The target is an RES domain-containing protein from the PVC group.

Target sequence: MPTAWRLVHKKYMHSAFSGQGARLAGGRWNAEGHAVVYTAGSLSLALLEIIVHLEFKEALKLYKAIPVDIPDSLLQSIDPAKLPDGWSASPPQPCTQFIGNCWMERLSTVALRVPSAIVPNESNYLLNPAHPEFSQIKVGEPIDLPVDPRVLERLA

Starting minibinder sequence: MTEEQRKRLLEVLEKVGVYEEDYEKVEKVFDYYADEIDDMDDIEMLALLGDVLFENQISIDFEKR

Backbone model:
Amino acid sequence: MPTAWRLVHKKYMHSAFSGQGARLAGGRWNAEGHAVVYTAGSLSLALLEIIVHLEFKEALKLYKAIPVDIPDSLLQSIDPAKLPDGWSASPPQPCTQFIGNCWMERLSTVALRVPSAIVPNESNYLLNPAHPEFSQIKVGEPIDLPVDPRVLERLA
Amino acid sequence: MTEEQRKRLLEVLEKVGVYEEDYEKVEKVFDYYADEIDDMDDIEMLALLGDVLFENQISIDFEKR
């Protein structure tokens, strides 16, 4: 049962699992129109995914980290070796969006394990809030984002 | 969002290095959330932006930073 992490602005915890941002603007694994929640496979990966875009340590203090436990029976995995070259390019590519759309439309599992575009040896987890068994995802207590001050000193 | 908030957001997007072709995507998501935060300061805007960039897998131009 993997634990994944949703980092969210503390004022928006009530909608942390709505998937509305992804529905409105799309993402790497979904086209516009599909609600999906993006979570990271570890707290350190979640932090790294934010830090690559955000160098302001005061903004990091506004985050909550929400752990979720994903039952193995509700989880499917993408084989990274079967992804085409360039799948991790920017902007997101149609190939990965097609994969995520098909997974969501089939309602096969609540969660899909995908490789991280930033650290491909590690995984992110997509959650489908429209799946009938979505409530079986166990949402844990939010915590403050733990960032060692020495890490913050290295940010520009 | 108000016109002032939108102007401030666009200034932040430029400083962070978001590509102009993605401005509309970011604005769309911010409009969805803006009704819940009327007086968003720059730090709160950056925190929400970080979430939006990850959730929507939006890239930045590191050469502009």

Every structure and outcome described here is a computed prediction, and none rests on a binding measurement.

The first mutant carries p.Glu55Ala in the binder's third helix, where the glutamate rests against target Gly21 and Ala22. The result is a predicted loss. Alanine only grazes target Gly26, Gly27 and Tyr38, so it is probably too short to replace the glutamate's packing. The starting design remains the template, the best design so far, on which each mutant is built.

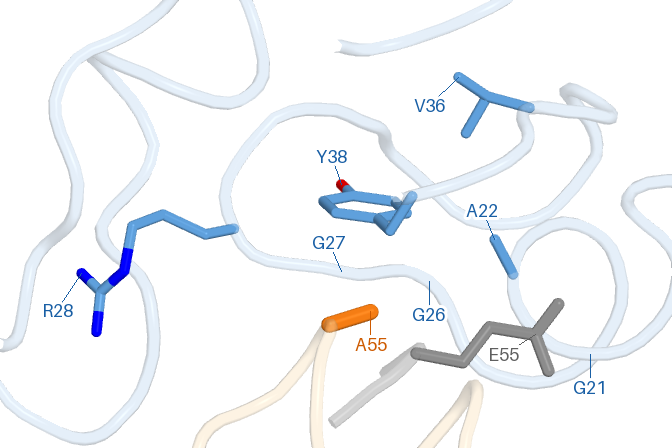
Binder p.Glu55Ala near target Gly21, Ala22 and Tyr38, with the old side chain gray, the new one orange and target residues blue. Here and below, any dashes link polar atoms that lie close in one sampled model; only those that persist from model to model count as bonds in the text.

Next door, p.Phe54Ile replaces a ring that lies against target Tyr38 and Glu49. A loss is predicted. Isoleucine keeps target Glu49 and reaches Ile50 and His53, but gives up Tyr38. Its side chain branches close to the backbone, which may suit this helical site less well than one with longer reach.

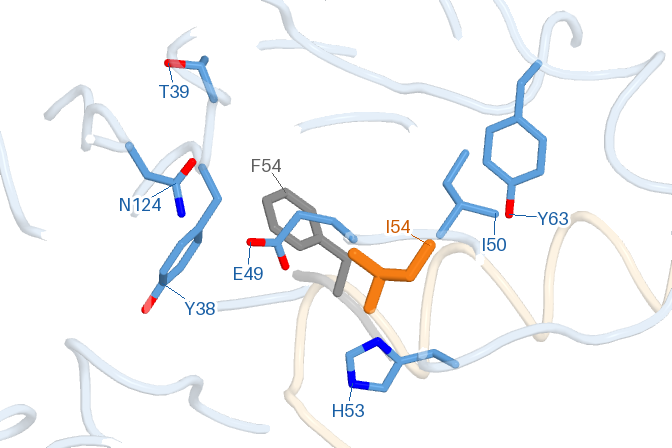
Binder p.Phe54Ile among target Tyr38, Glu49, Ile50 and His53.

In the second helix, p.Lys25Trp changes a lysine that touches target Ala25. This brings a large predicted loss. The binder cannot be placed on the target with confidence, so there are no new contacts to interpret. The rigid indole may not fit where a flexible lysine does.

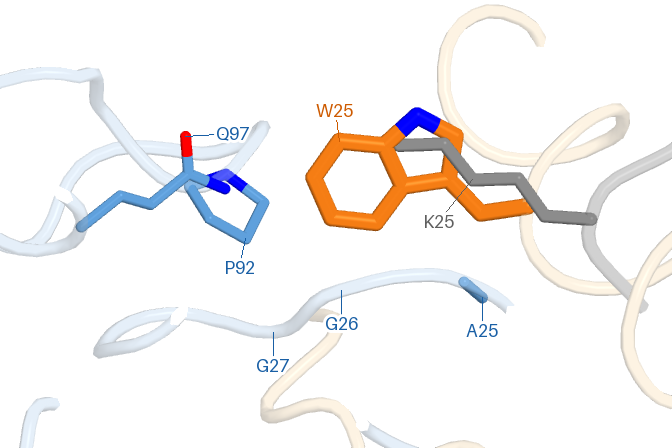
Binder p.Lys25Trp near target Ala25, Gly26, Gly27 and Pro92.

A double mutant combines p.Ala47Leu and p.Asp51Ala in the third helix. Binder Ala47 nestles among target His9, Ala59, Leu62 and Tyr63, while binder Asp51 forms a salt bridge with target Arg6; both backbones hydrogen-bond to target Tyr63. The predicted loss is large, and no reliable binding arrangement emerges. Crowding at position 47 and removal of a polar group at 51 are both plausible causes, but cannot be separated.

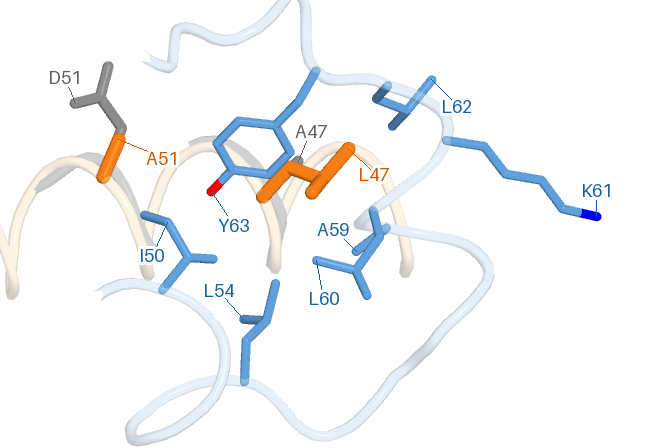
Binder p.Ala47Leu and p.Asp51Ala laid onto the template's pose, near target Ala59, Leu62 and Tyr63.

The pair p.Lys25Pro and p.Lys28Trp alters the second helix. Binder Lys25 touches target Ala25, and binder Lys28 leans on target Leu24, hydrogen-bonds to its backbone and pairs with target Glu32. Together the mutations give a large predicted loss, leaving the binder's position uncertain. Proline could distort the helix and tryptophan cannot keep the salt bridge, so either may contribute.

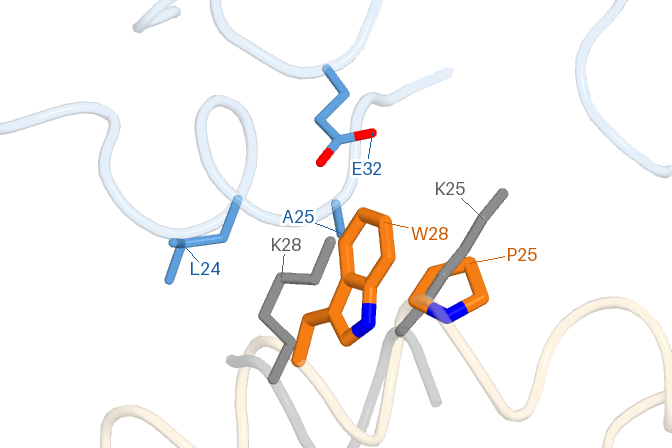
Binder p.Lys25Pro and p.Lys28Trp beside target Leu24, Ala25 and Glu32.

With p.Asp51Gln, a longer, neutral amide replaces the aspartate that pairs with target Arg6 and bonds through its backbone to target Tyr63. The prediction is a gain, and this mutant becomes the template. Glutamine lies against target Val8 and hydrogen-bonds to the backbone of target His9. Reaching this strand appears to be worth more than the salt bridge, even though binder Ile60 and Phe62 lose their packing.

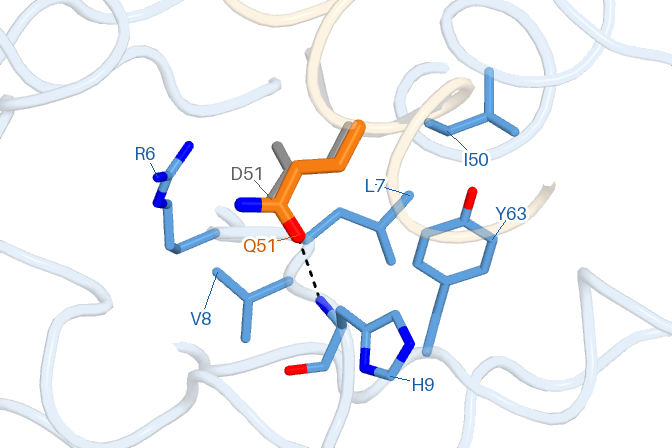
Binder p.Asp51Gln alongside target Arg6, Val8, His9 and Tyr63.

In the first helix, p.Val16Met lengthens a side chain that touches target Leu54. The prediction is essentially unchanged, and the template keeps valine. Methionine meets target Glu55, which also gains a salt bridge from binder Lys15, while binder Leu46 parts from target Leu54. The contacts gained and lost may simply cancel.

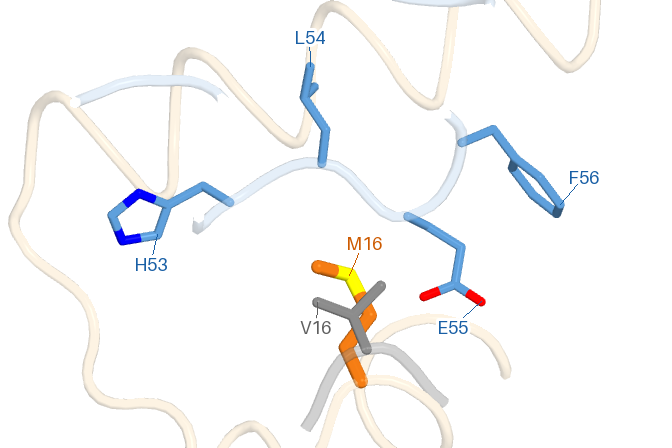
Binder p.Val16Met near target Leu54, Glu55 and Phe56.

The mutation p.Leu49Pro falls within the third helix, at a leucine that only brushes target Leu54. It produces a predicted loss. Proline makes no lasting contact with the target, and the binder shifts, losing some packing at its Ile43 and Glu44. Proline lacks the backbone NH that supports a helix, so the likely cost is distortion of a helix that carries much of the interface.

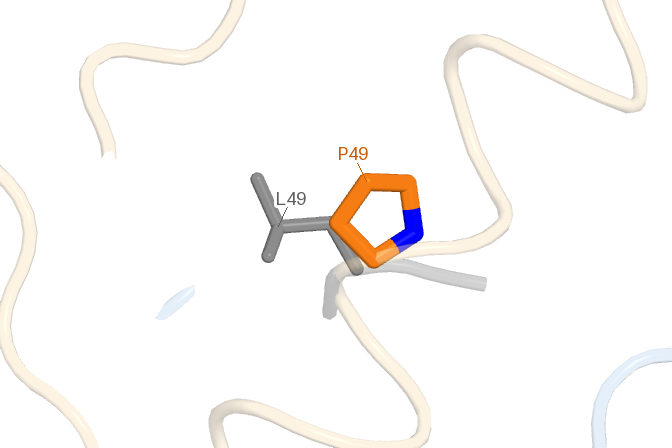
Binder p.Leu49Pro, with no target residue close enough to be drawn.

Back in the second helix, p.Val29Ala trims a valine in light contact with target Gly21, Leu24 and Ala25. The mutant shows a predicted loss. Alanine retains only a faint touch on target Leu24, and neighboring binder Lys28 loses its packing and hydrogen bond there. Valine may help seat this stretch of helix despite doing little directly.

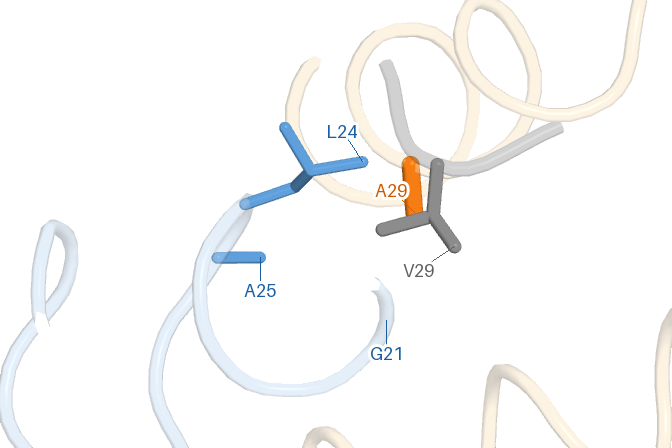
Binder p.Val29Ala facing target Gly21, Leu24 and Ala25.

Early in the third helix, p.Glu44Ile replaces a glutamate that lies along target Lys11 and forms a salt bridge with it. A predicted loss follows. Isoleucine touches target His9 instead, and that packing probably does not make up for removing the lysine's charged partner.

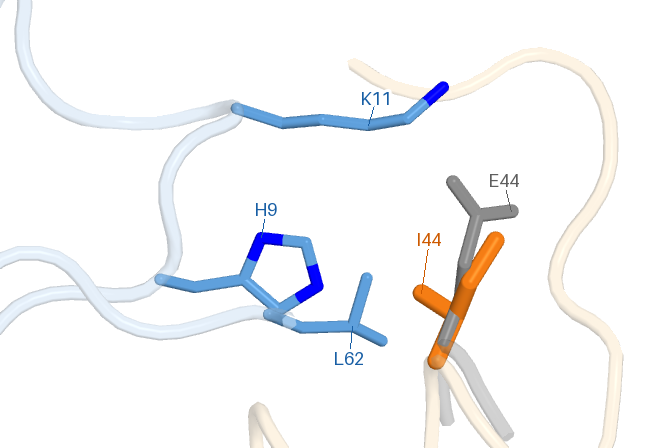
Binder p.Glu44Ile near target His9, Lys11 and Leu62.

The mutation p.Phe54Tyr adds a hydroxyl to a ring that, in the current template, sits against target Glu49 and Ile50. It yields a predicted gain and enters the template. Tyrosine has the same packing partners, while the backbone of binder Gln51 picks up a hydrogen bond to target Tyr63. The hydroxyl may suit the partly polar surroundings, but the contacts do not clearly explain the gain.

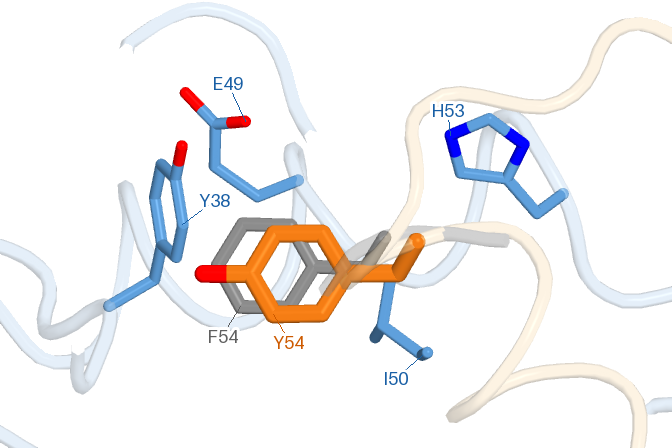
Binder p.Phe54Tyr among target Tyr38, Glu49, Ile50 and His53.

In the same helix, p.Leu46Asn puts a polar group in place of a leucine that rests on target Phe56. The computed outcome is a loss. Asparagine touches target Leu54, Glu55 and Phe56 and hydrogen-bonds to the target backbone at His53, Glu55 and Phe56. These bonds may not repay the cost of stripping water from an amide, whereas leucine is a natural partner for an aromatic ring.

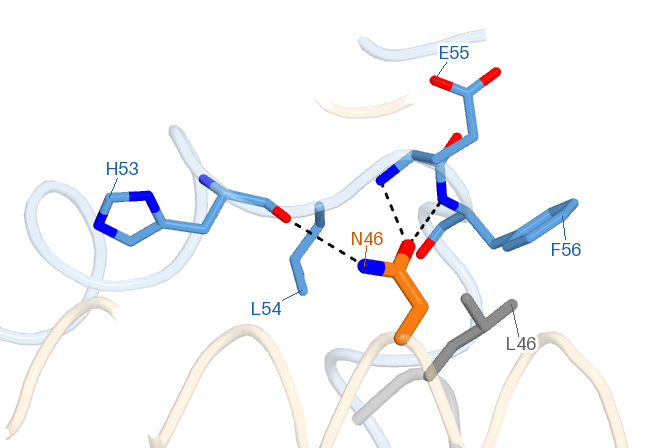
Binder p.Leu46Asn beside target His53, Leu54, Glu55 and Phe56.

Nearby, p.Leu48Tyr enlarges a side chain that leans on target Tyr12. This comes out as a predicted loss. Tyrosine keeps that contact and adds target His9, with nothing changing elsewhere. The contacts leave the result unexplained, although the larger ring could fit awkwardly.

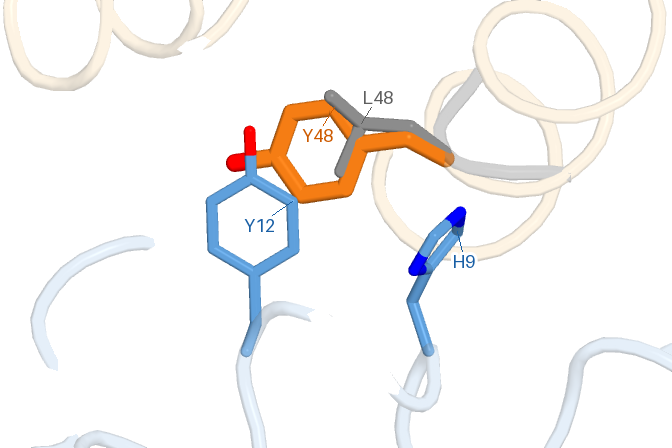
Binder p.Leu48Tyr next to target His9 and Tyr12.

Another double mutant joins p.Tyr54Met with p.Gln57His, in the loop after the third helix. Binder Tyr54 touches target Glu49 and Ile50, and binder Gln57 touches target Gly27, Arg28 and Pro92. A gain is predicted, and both mutations pass into the template. Methionine keeps the tyrosine's partners and adds target Leu7. Histidine hydrogen-bonds to the backbone of target Arg28 and sits against that residue and target Tyr38 and Pro92. A flexible hydrophobic chain and a polar ring may fill this region better, but neither can be credited alone.

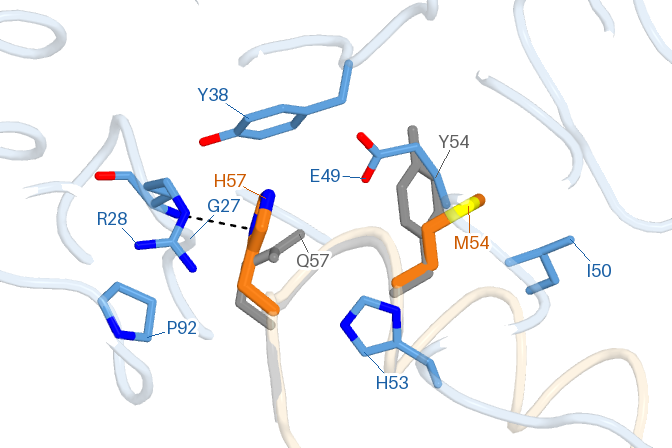
Binder p.Tyr54Met and p.Gln57His near target Arg28, Tyr38, Glu49, Ile50 and Pro92.

The mutations p.Ala47Val and p.Ser59Asp arrive together. Binder Ala47 fits against target Ala59, Leu62 and Tyr63, and binder Ser59, in the trailing loop, hydrogen-bonds to target Ser90. The pair gives a predicted loss. Aspartate keeps the hydrogen bond and valine adds target His9, but binder Ile43 and Glu44 separate from target Ala59 and Leu62, respectively. Valine may be wedging the helix away, though the new charge could also be responsible.

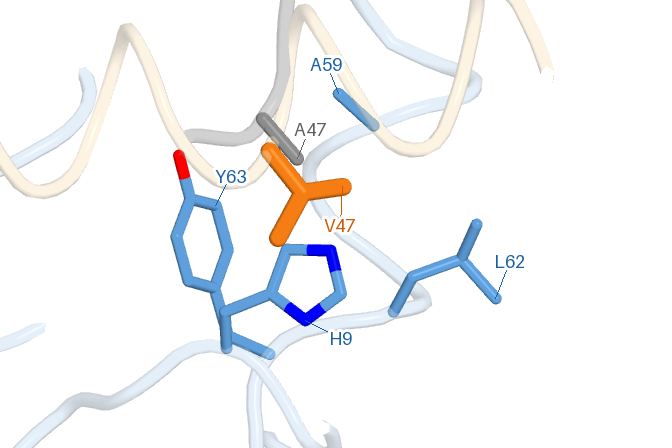
Binder p.Ala47Val among target His9, Ala59, Leu62 and Tyr63.

The combination of p.Ala47Tyr and p.Leu48Ile changes that same alanine, beside target Ala59, Leu62 and Tyr63, and the leucine on target Tyr12. Here the prediction is a large loss. Tyrosine spreads to target His9 and Glu58 and no longer lies against target Tyr63, although the backbone hydrogen bond survives. Isoleucine stays on target Tyr12. Excess bulk at position 47 would fit every mutant tried there, but each also carries a second mutation.

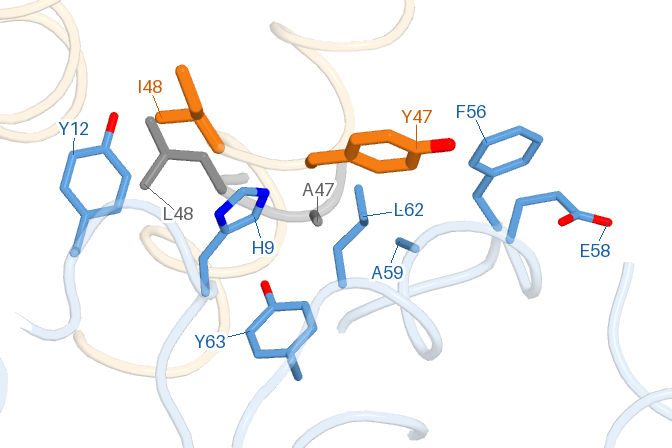
Binder p.Ala47Tyr and p.Leu48Ile near target His9, Tyr12, Glu58, Leu62 and Tyr63.

In the second helix, p.Glu36Gln neutralizes a glutamate that touches and hydrogen-bonds to target Tyr12. Neither gain nor loss is predicted, so the template stands. Glutamine keeps the packing without the hydrogen bond, and the backbone of binder Tyr33 bonds to target Tyr12 instead. The charge at this position seems dispensable.

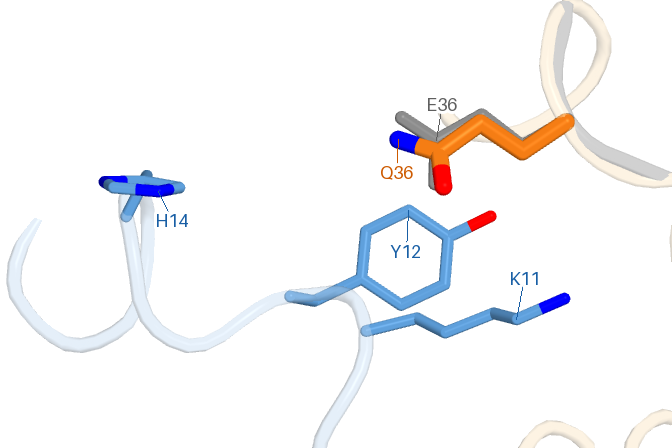
Binder p.Glu36Gln beside target Lys11, Tyr12 and His14.

The best design overall carries p.Asp51Gln, p.Phe54Met (reached by way of tyrosine) and p.Gln57His. It shows a large predicted gain over the start, and its interface is modelled with confidence.

Final sequence: MTEEQRKRLLEVLEKVGVYEEDYEKVEKVFDYYADEIDDMDDIEMLALLGQVLMENHISIDFEKR

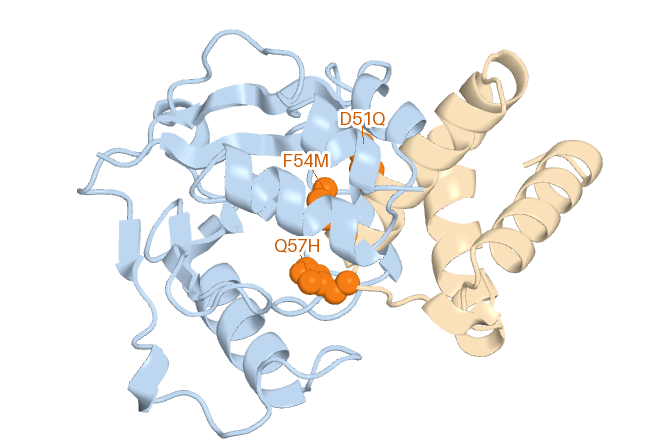
The whole final complex, with the target pale blue, the binder pale orange and the side chains from p.Asp51Gln, p.Phe54Met and p.Gln57His as orange spheres.

Against this target, the predictions favor an interface centered on the binder's third helix and the following loop. They favor glutamine at binder position 51, reaching the target strand at Val8 and His9. At binder position 54, against target Glu49 and Ile50, tyrosine outperforms phenylalanine and isoleucine falls short of it. Methionine there does best in combination with histidine at 57, which meets target Arg28, Tyr38 and Pro92.

The predictions also favor keeping the binder's glutamates at 44 and 55, which pair with target Lys11 and Arg6 in the final model, and its leucines at 46 and 48, against target Phe56 and Tyr12. Binder position 47 probably needs to stay small. On the second helix, binder Lys25, Lys28 and Val29 are best retained opposite target Leu24, Ala25 and Glu32, while binder positions 16 and 36 tolerate the conservative mutations tried. The predictions argue against proline within these helices, bulky rings at binder positions 25 and 48, and trading hydrophobic packing at 46 for extra hydrogen bonds.